Fitting a minibinder to a bacteriocin immunity protein

The surface this binder covers is a helical face of a bacteriocin immunity protein from Lacticaseibacillus, together with a neighboring loop and the chain's C-terminal tail. It mixes hydrophobic side chains with polar ones that can form hydrogen bonds. The binder, 90 residues long, lays two helices and their connecting loop across it.

Target sequence: MVAIMVSKDEVVQAMERLNTALAESHPNSDTARYVRQTLKNLTNSDGVAFTGTLQTFFNMAPSIKVSDNFAFSETEKALWDKVFSFKQLGSNLWGASL

Starting binder: DEEEDEEDEEFREELKRIFKNFVRGQRESNRIYERFFENRPDSPFAAEALAQYQEDQEEYREQVLGYFKNFAGMDEEEAEEAAEEFIAED

Predicted structure:
Amino acid sequence: MVAIMVSKDEVVQAMERLNTALAESHPNSDTARYVRQTLKNLTNSDGVAFTGTLQTFFNMAPSIKVSDNFAFSETEKALWDKVFSFKQLGSNLWGASL
Amino acid sequence: DEEEDEEDEEFREELKRIFKNFVRGQRESNRIYERFFENRPDSPFAAEALAQYQEDQEEYREQVLGYFKNFAGMDEEEAEEAAEEFIAED
Repeated sequence: MVAIMVSKDEVVQAMERLNTALAESHPNSDTARYVRQTLKNLTNSDGVAFTGTLQTFFNMAPSIKVSDNFAFSETEKALWDKVFSFKQLGSNLWGASL
Repeated sequence: DEEEDEEDEEFREELKRIFKNFVRGQRESNRIYERFFENRPDSPFAAEALAQYQEDQEEYREQVLGYFKNFAGMDEEEAEEAAEEFIAED
């Protein structure tokens, strides 16, 4: 439960910023679509479901981004990296370290 | 207390559902990488994609191992064997 002490608002805010940037630059990409869906799921969840949604995002998002075959701008990369800075939160559900 | 025990059981069942969903997501991710490598071998992002795929496979193995060790309660050797078998069945 220590991971729950990280602010939900902080994670959601980071995802919101990434969503806004991708919706402007790559609106028809699978990456933008997945980020938008993840944001909706995070906003509508709490506790383990919230953490599980993050874990799923960290698990799937890199492959989806790769398959869209584009390069992030410096701003997009920074926003992506900010979201991924919370990776330890999503990976701690069963005590595994990443 | 009985309320706490019921909440603990629900908590554990939710974790199992999340793990199953995580596995499903990894299988989908593997298919996405596979299609990318097959369809776009000349992509300027192919080397990055391969590195990311390899990192994802290591992370997947660690998560499956963590599940068997820490959630299912297996010892280290049991968990390593179970994780290898589980991943090989994918």

All the structures here are computed, so every effect on binding is a prediction rather than a measurement.

At the start, the binder's first helix runs from the target's Val48, past Asn59 and Met60, to Ser63 and Val66. The connecting loop meets the target's Asn69, and the second helix returns toward Trp94 in the target's tail. Each trial makes replacements in the best design so far, called the parent.

Trial 1. F45L and Y67F, both in the second helix, are predicted to boost binding. The binder's Leu45 still rests against the target's Asn69 and Phe70, although it no longer reaches Ala71. Phe67 keeps the old tyrosine's contact with the target's Trp94, which evidently needs no hydroxyl. With no new contacts, the reason for the gain is unclear. Both replacements carry forward.

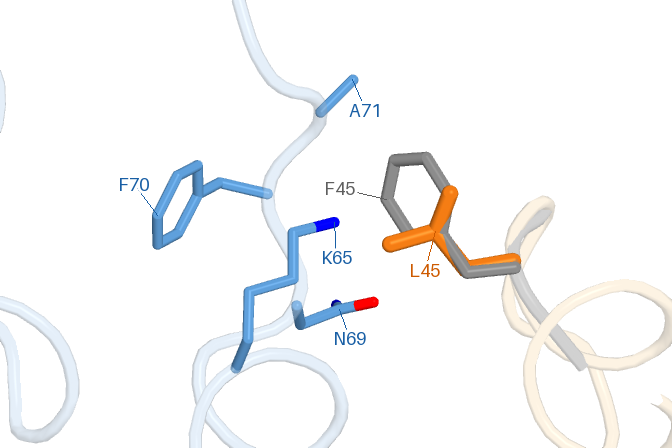
F45L beside the target's Asn69, Phe70 and Ala71, with the old side chain in gray, the new one in orange and target residues in blue. The close-ups each come from a single predicted structure, whose polar contacts are dashed; some don't hold up in repeat predictions, and the text doesn't count them.

Trial 2. With E28Q and Y33M in the first helix, predicted affinity decreases sharply. Gln28 meets the target's Met60 as the glutamate did, and Met33 takes over the tyrosine's contacts with the target's Ser63 and Val66. Farther along, the binder's Ile18 loses the target's Leu93. The missing charge or aromatic ring may matter, but such similar contacts hardly explain the drop. The parent stays.

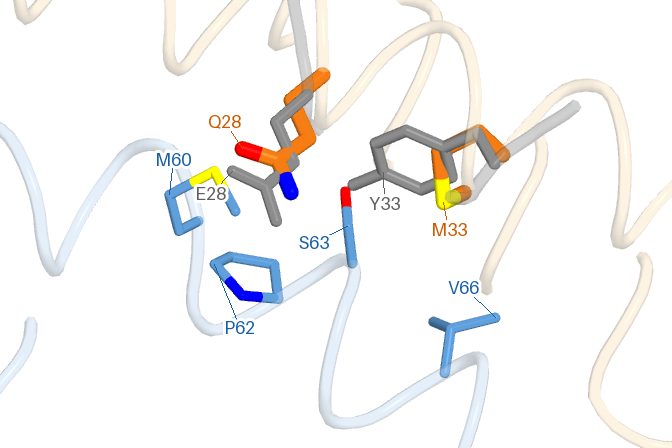
Y33M and E28Q near the target's Met60, Ser63 and Val66.

Trial 3. G25S in the first helix and Q63H in the second make a better predicted binder. Where glycine only grazed the surface, Ser25 hydrogen bonds to the target's Asn59 and leans on Met60. His63 preserves the glutamine's hydrogen bonding to the target's Trp94 and also nestles against Gln55, Ser91, Ala96 and Leu98. A small polar group and a flat polar ring both seem to fill available room, so either could be responsible. This design becomes the parent.

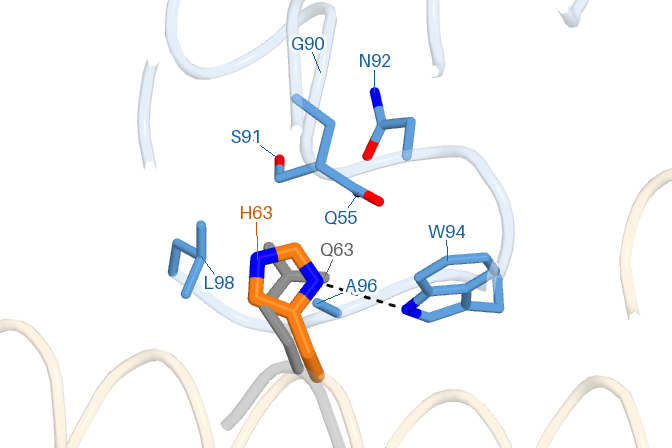
Q63H among the target's Gln55, Ser91, Trp94, Ala96 and Leu98.

Trial 4. The predicted effect of L15N and F19L, in the first helix, is strongly negative. The binder's Leu15 sat loosely by the target's Val48, Leu93 and Trp94, whereas Asn15 hydrogen bonds to the backbone of Gly95. Leu19 still touches that tryptophan, but the binder's Phe22 loses it. A polar amide and a smaller neighbor probably cover this hydrophobic patch less well. Neither replacement is kept.

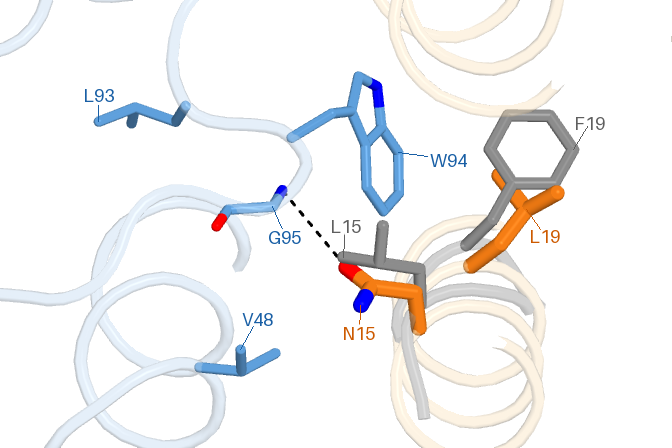
L15N and F19L by the target's Val48, Leu93, Trp94 and Gly95.

Trial 5. F19M and F36I, both in the first helix, leave predicted binding about the same. Met19 holds the contact with the target's Trp94, suggesting that a long, flexible side chain can stand in for the ring. Ile36 meets the target's Ser67 instead of Val66, which the binder's Leu45 now covers. The binder's Arg40 and Ser43 let go of the target's Asn69 without an evident net cost. The parent is unchanged.

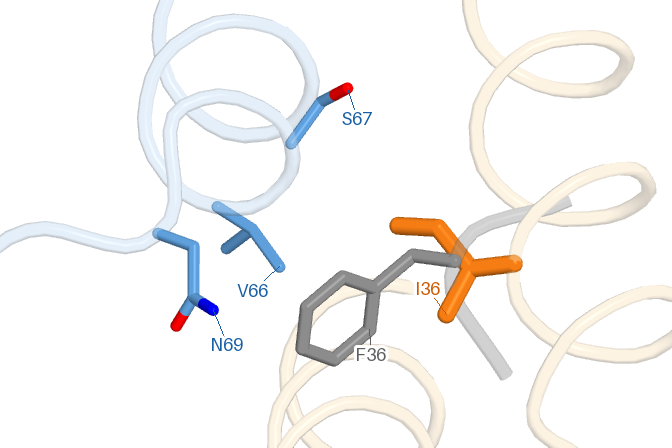
F36I near the target's Val66, Ser67 and Asn69.

Trial 6. Combining F19L with Q26Y in the first helix gives a much poorer predicted binder. This time Leu19 has no stable contact with the target. Tyr26 merely brushes the target's Asn59, to which the glutamine was hydrogen bonded. Leucine at 19 has now accompanied two steep drops, perhaps because it lacks the reach of phenylalanine or methionine, though it has not been tested alone. Both replacements are discarded.

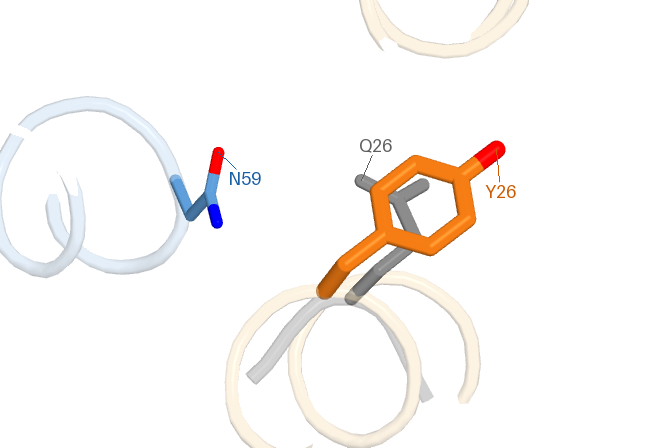
Q26Y next to the target's Asn59.

Trial 7. F36L in the first helix and H63N in the second are predicted to diminish binding greatly. Leu36 only skims the target's Val66, where the phenylalanine sat firmly. Asn63 hydrogen bonds to the target's Gln55 and Trp94 and touches Ala96, but gives up the histidine's contacts with Ser91 and Leu98. The binder's loop also releases the target's Asn69, but that was tolerated in trial 5, so thinner packing is the likelier cause. The parent stands.

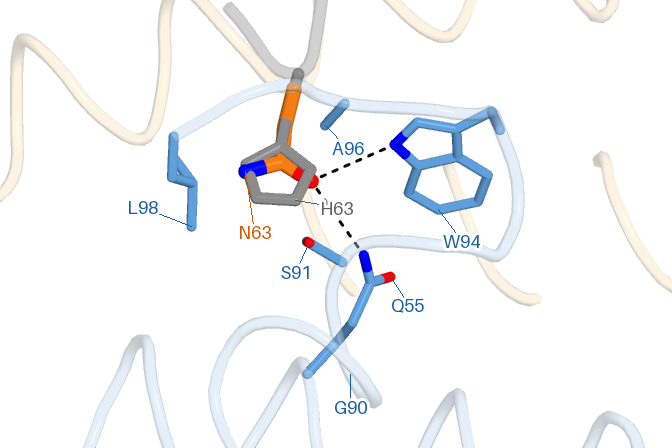
H63N among the target's Gln55, Ser91, Trp94, Ala96 and Leu98.

Trial 8. Predicted affinity decreases with D56Y and N70I in the second helix. The aspartate was only loosely near the target's Asn59, while Tyr56 reaches Pro62, which the binder's Gln52 then loses. Ile70 still lies against the target's Trp94, but its side chain cannot make the asparagine's hydrogen bond to that residue's backbone. Losing this bond may outweigh the added hydrophobic surface. Neither replacement goes forward.

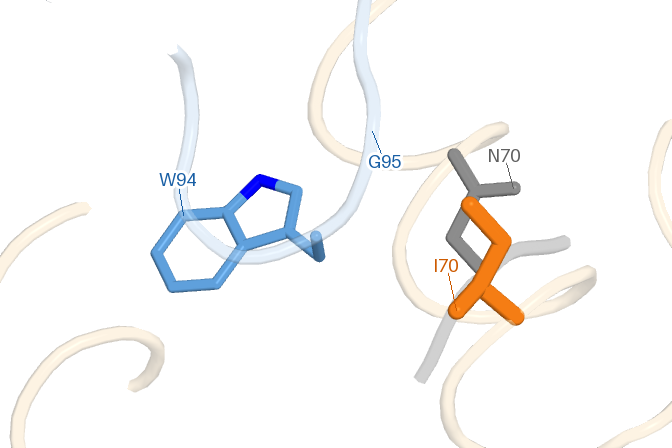
N70I beside the target's Trp94 and Gly95.

Trial 9. E14R and F19A, in the first helix, have a strongly negative predicted effect. In the parent, Glu14 touches the target's Val48 and Phe19 rests on Trp94. The variant cannot be placed reliably on the target, so its contacts are unknown. Alanine would leave much of the tryptophan uncovered, although the charge reversal at 14 could also contribute. The parent is retained.

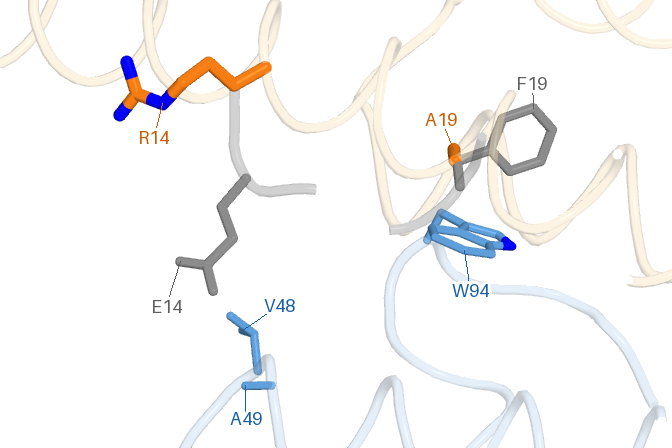
E14R and F19A, laid onto the parent's pose, near the target's Val48, Ala49 and Trp94.

Trial 10. The first-helix pair Q26L and I32V yields a poorer predicted binder. Leu26 touches the target's Asn59 but cannot repeat the glutamine's hydrogen bond, while the shorter Val32 stays against the target's Ser63. The binder's Asn21 gains hydrogen bonds to the target's Gly52 and Thr56, yet its Phe11 loses Val48 and its Phe22 loses Gln55 and Trp94. The new bonds apparently do not make up for these losses, and the variant is set aside.

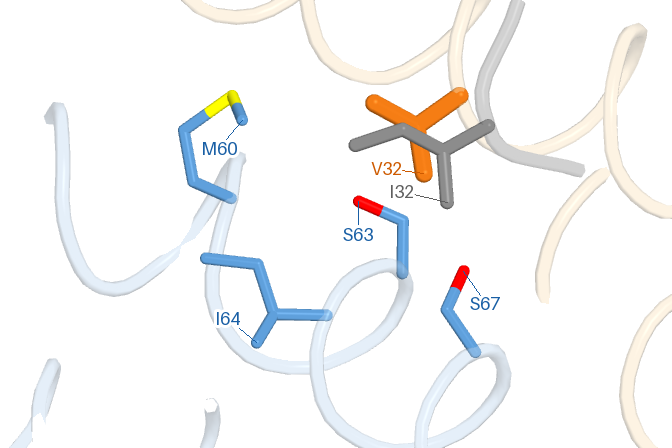
I32V near the target's Met60, Ser63, Ile64 and Ser67.

Trial 11. With D8E in the first helix and Q52L in the second, predicted affinity increases. Glu8 just reaches the target's Leu98, where the aspartate had no lasting contact. Leu52 lightly touches the target's Pro62 and Val66, replacing the glutamine's firmer contact with Pro62. The larger change is indirect: the target's Ala96, Ser97 and Leu98 now lie against the binder's Phe11 and lose several contacts with the second helix. This rearranged tail may explain the gain. Both replacements join the parent.

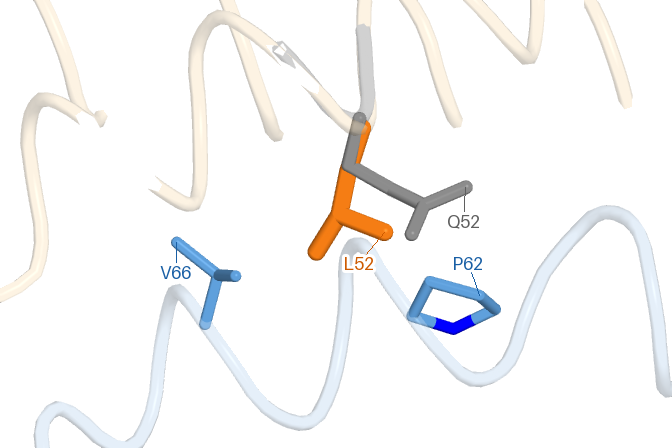
Q52L beside the target's Pro62 and Val66.

Trial 12. F11K and S29R, in the first helix, are predicted to diminish binding sharply. Lys11 abandons the phenylalanine's contacts with the target's Val48 and tail, as might be expected of a charge in a largely hydrophobic spot. Arg29 keeps the serine's hydrogen bond to the backbone of the target's Asn59 and spreads over Met60 and Ser63, but no longer hydrogen bonds to Ser63. Either loss could matter. The parent stays.

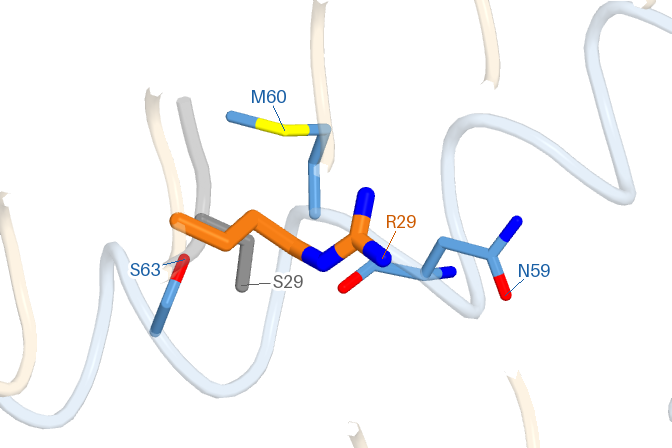
S29R against the target's Asn59, Met60 and Ser63.

Trial 13. For S25L and Y33I, also in the first helix, predicted affinity decreases steeply. No dependable bound arrangement emerges for this variant. Leucine cannot supply Ser25's hydrogen bond to the target's Asn59 and may be too bulky for a site that has held glycine and serine. Isoleucine removes the ring that lay against the target's Ser63. Neither is adopted.

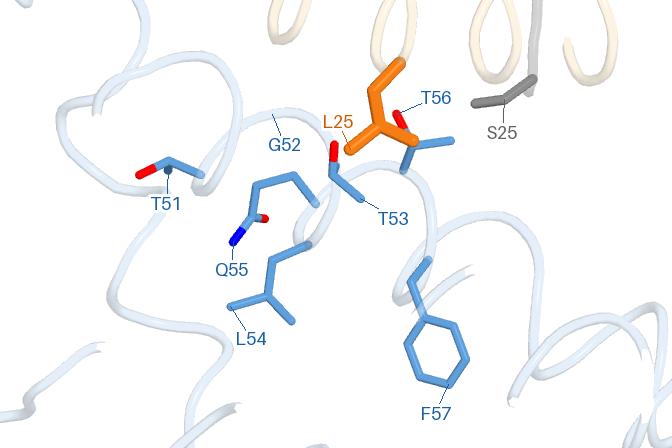
S25L, laid onto the parent's pose, near the target's Gly52, Gln55 and Thr56.

Trial 14. The predicted effect is negative for F11L in the first helix with R40P in the loop. Leu11 keeps the target's Val48 but loses Ala96, Ser97 and Leu98, suggesting that the larger ring helps hold the tail. Pro40 drops the arginine's contact with the target's Asn69, and the binder's Ser43 loses its hydrogen bond there too. Proline may also constrain the loop. The parent is kept.

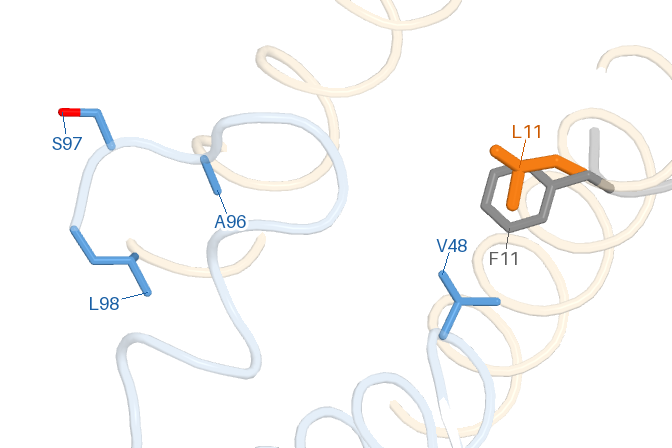
F11L beside the target's Val48, Ala96, Ser97 and Leu98.

Trial 15. I32W in the first helix and S43T in the loop produce a far poorer predicted binder. Trp32 extends beyond the isoleucine's contact with the target's Ser63 to Asp30, Ile64 and Ser67, with a backbone hydrogen bond to the last. Thr43, however, loses the serine's hydrogen bond to the target's Asn69, and the binder's Phe11 parts from the tail. The bulky indole may gain local contacts at the expense of the overall fit. Both replacements are dropped.

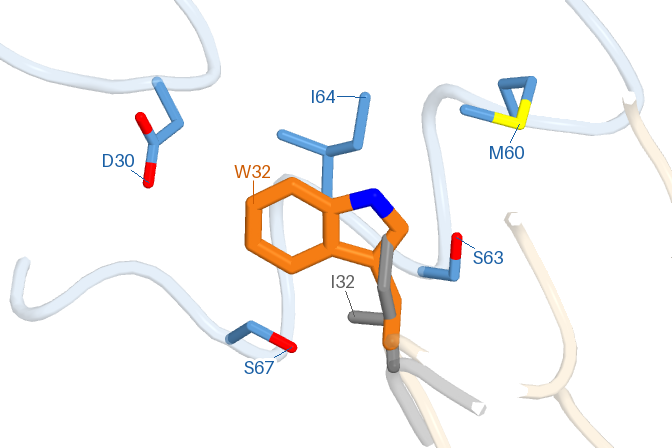
I32W among the target's Asp30, Ser63, Ile64 and Ser67.

Trial 16. E28R in the first helix and L45F in the second are predicted to diminish binding. Arg28 touches the target's Met60 just as the glutamate did. The restored Phe45 adds the target's Phe70 and Ala71 to the leucine's contact with Asn69, so lost contacts do not explain the result. It agrees with trials 1 and 2 in hinting at preferences for Leu45 and Glu28, though neither was tested alone. The parent remains.

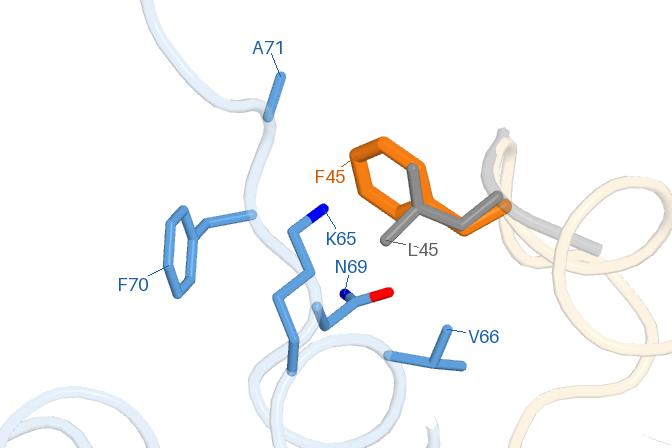
L45F near the target's Asn69, Phe70 and Ala71.

The best design overall comes from trial 11 and carries D8E, G25S, F45L, Q52L, Q63H and Y67F. It is a much better predicted binder than the starting design, and its interface is modeled with confidence.

Final binder: DEEEDEEEEEFREELKRIFKNFVRSQRESNRIYERFFENRPDSPLAAEALALYQEDQEEYREHVLGFFKNFAGMDEEEAEEAAEEFIAED

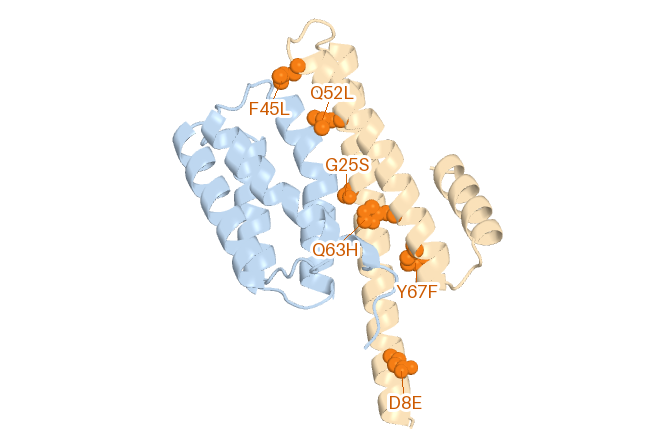
The final complex, with the target in pale blue, the binder in pale orange and side chains that differ from the start as orange spheres.

So what does this target want? Because replacements came in pairs, each preference is an inference. Above all, the predictions favor hydrophobic cover for the target's Val48, Trp94 and tail, supplied by the binder's Phe11, Leu15, Ile18, Phe19, Phe22 and Phe67. Position 11 seems to need a large ring, while 19 appears to accept methionine as well. The binder's His63 combines packing with hydrogen bonding to the target's Trp94.

Around the target's Asn59 and Ser63, the predictions favor hydrogen bonding side chains on the binder: small serines at 25 and 29, and glutamine at 26. Toward the target's Val66 and Asn69, they favor the binder's Ile32, Tyr33 and Leu45, with phenylalanine or isoleucine at 36. They also favor keeping the binder's Glu28, while its Glu55 and Glu59 form salt bridges with the target's Lys87.

On the binder, the predictions argue against polar or charged residues at 11 and 15, leucine or alanine at 19, extra bulk at 25, 29 and 32, and giving up the hydrogen bonds at 26 and 70. Extra contacts at one position do not improve predicted binding when the rest of the interface loosens.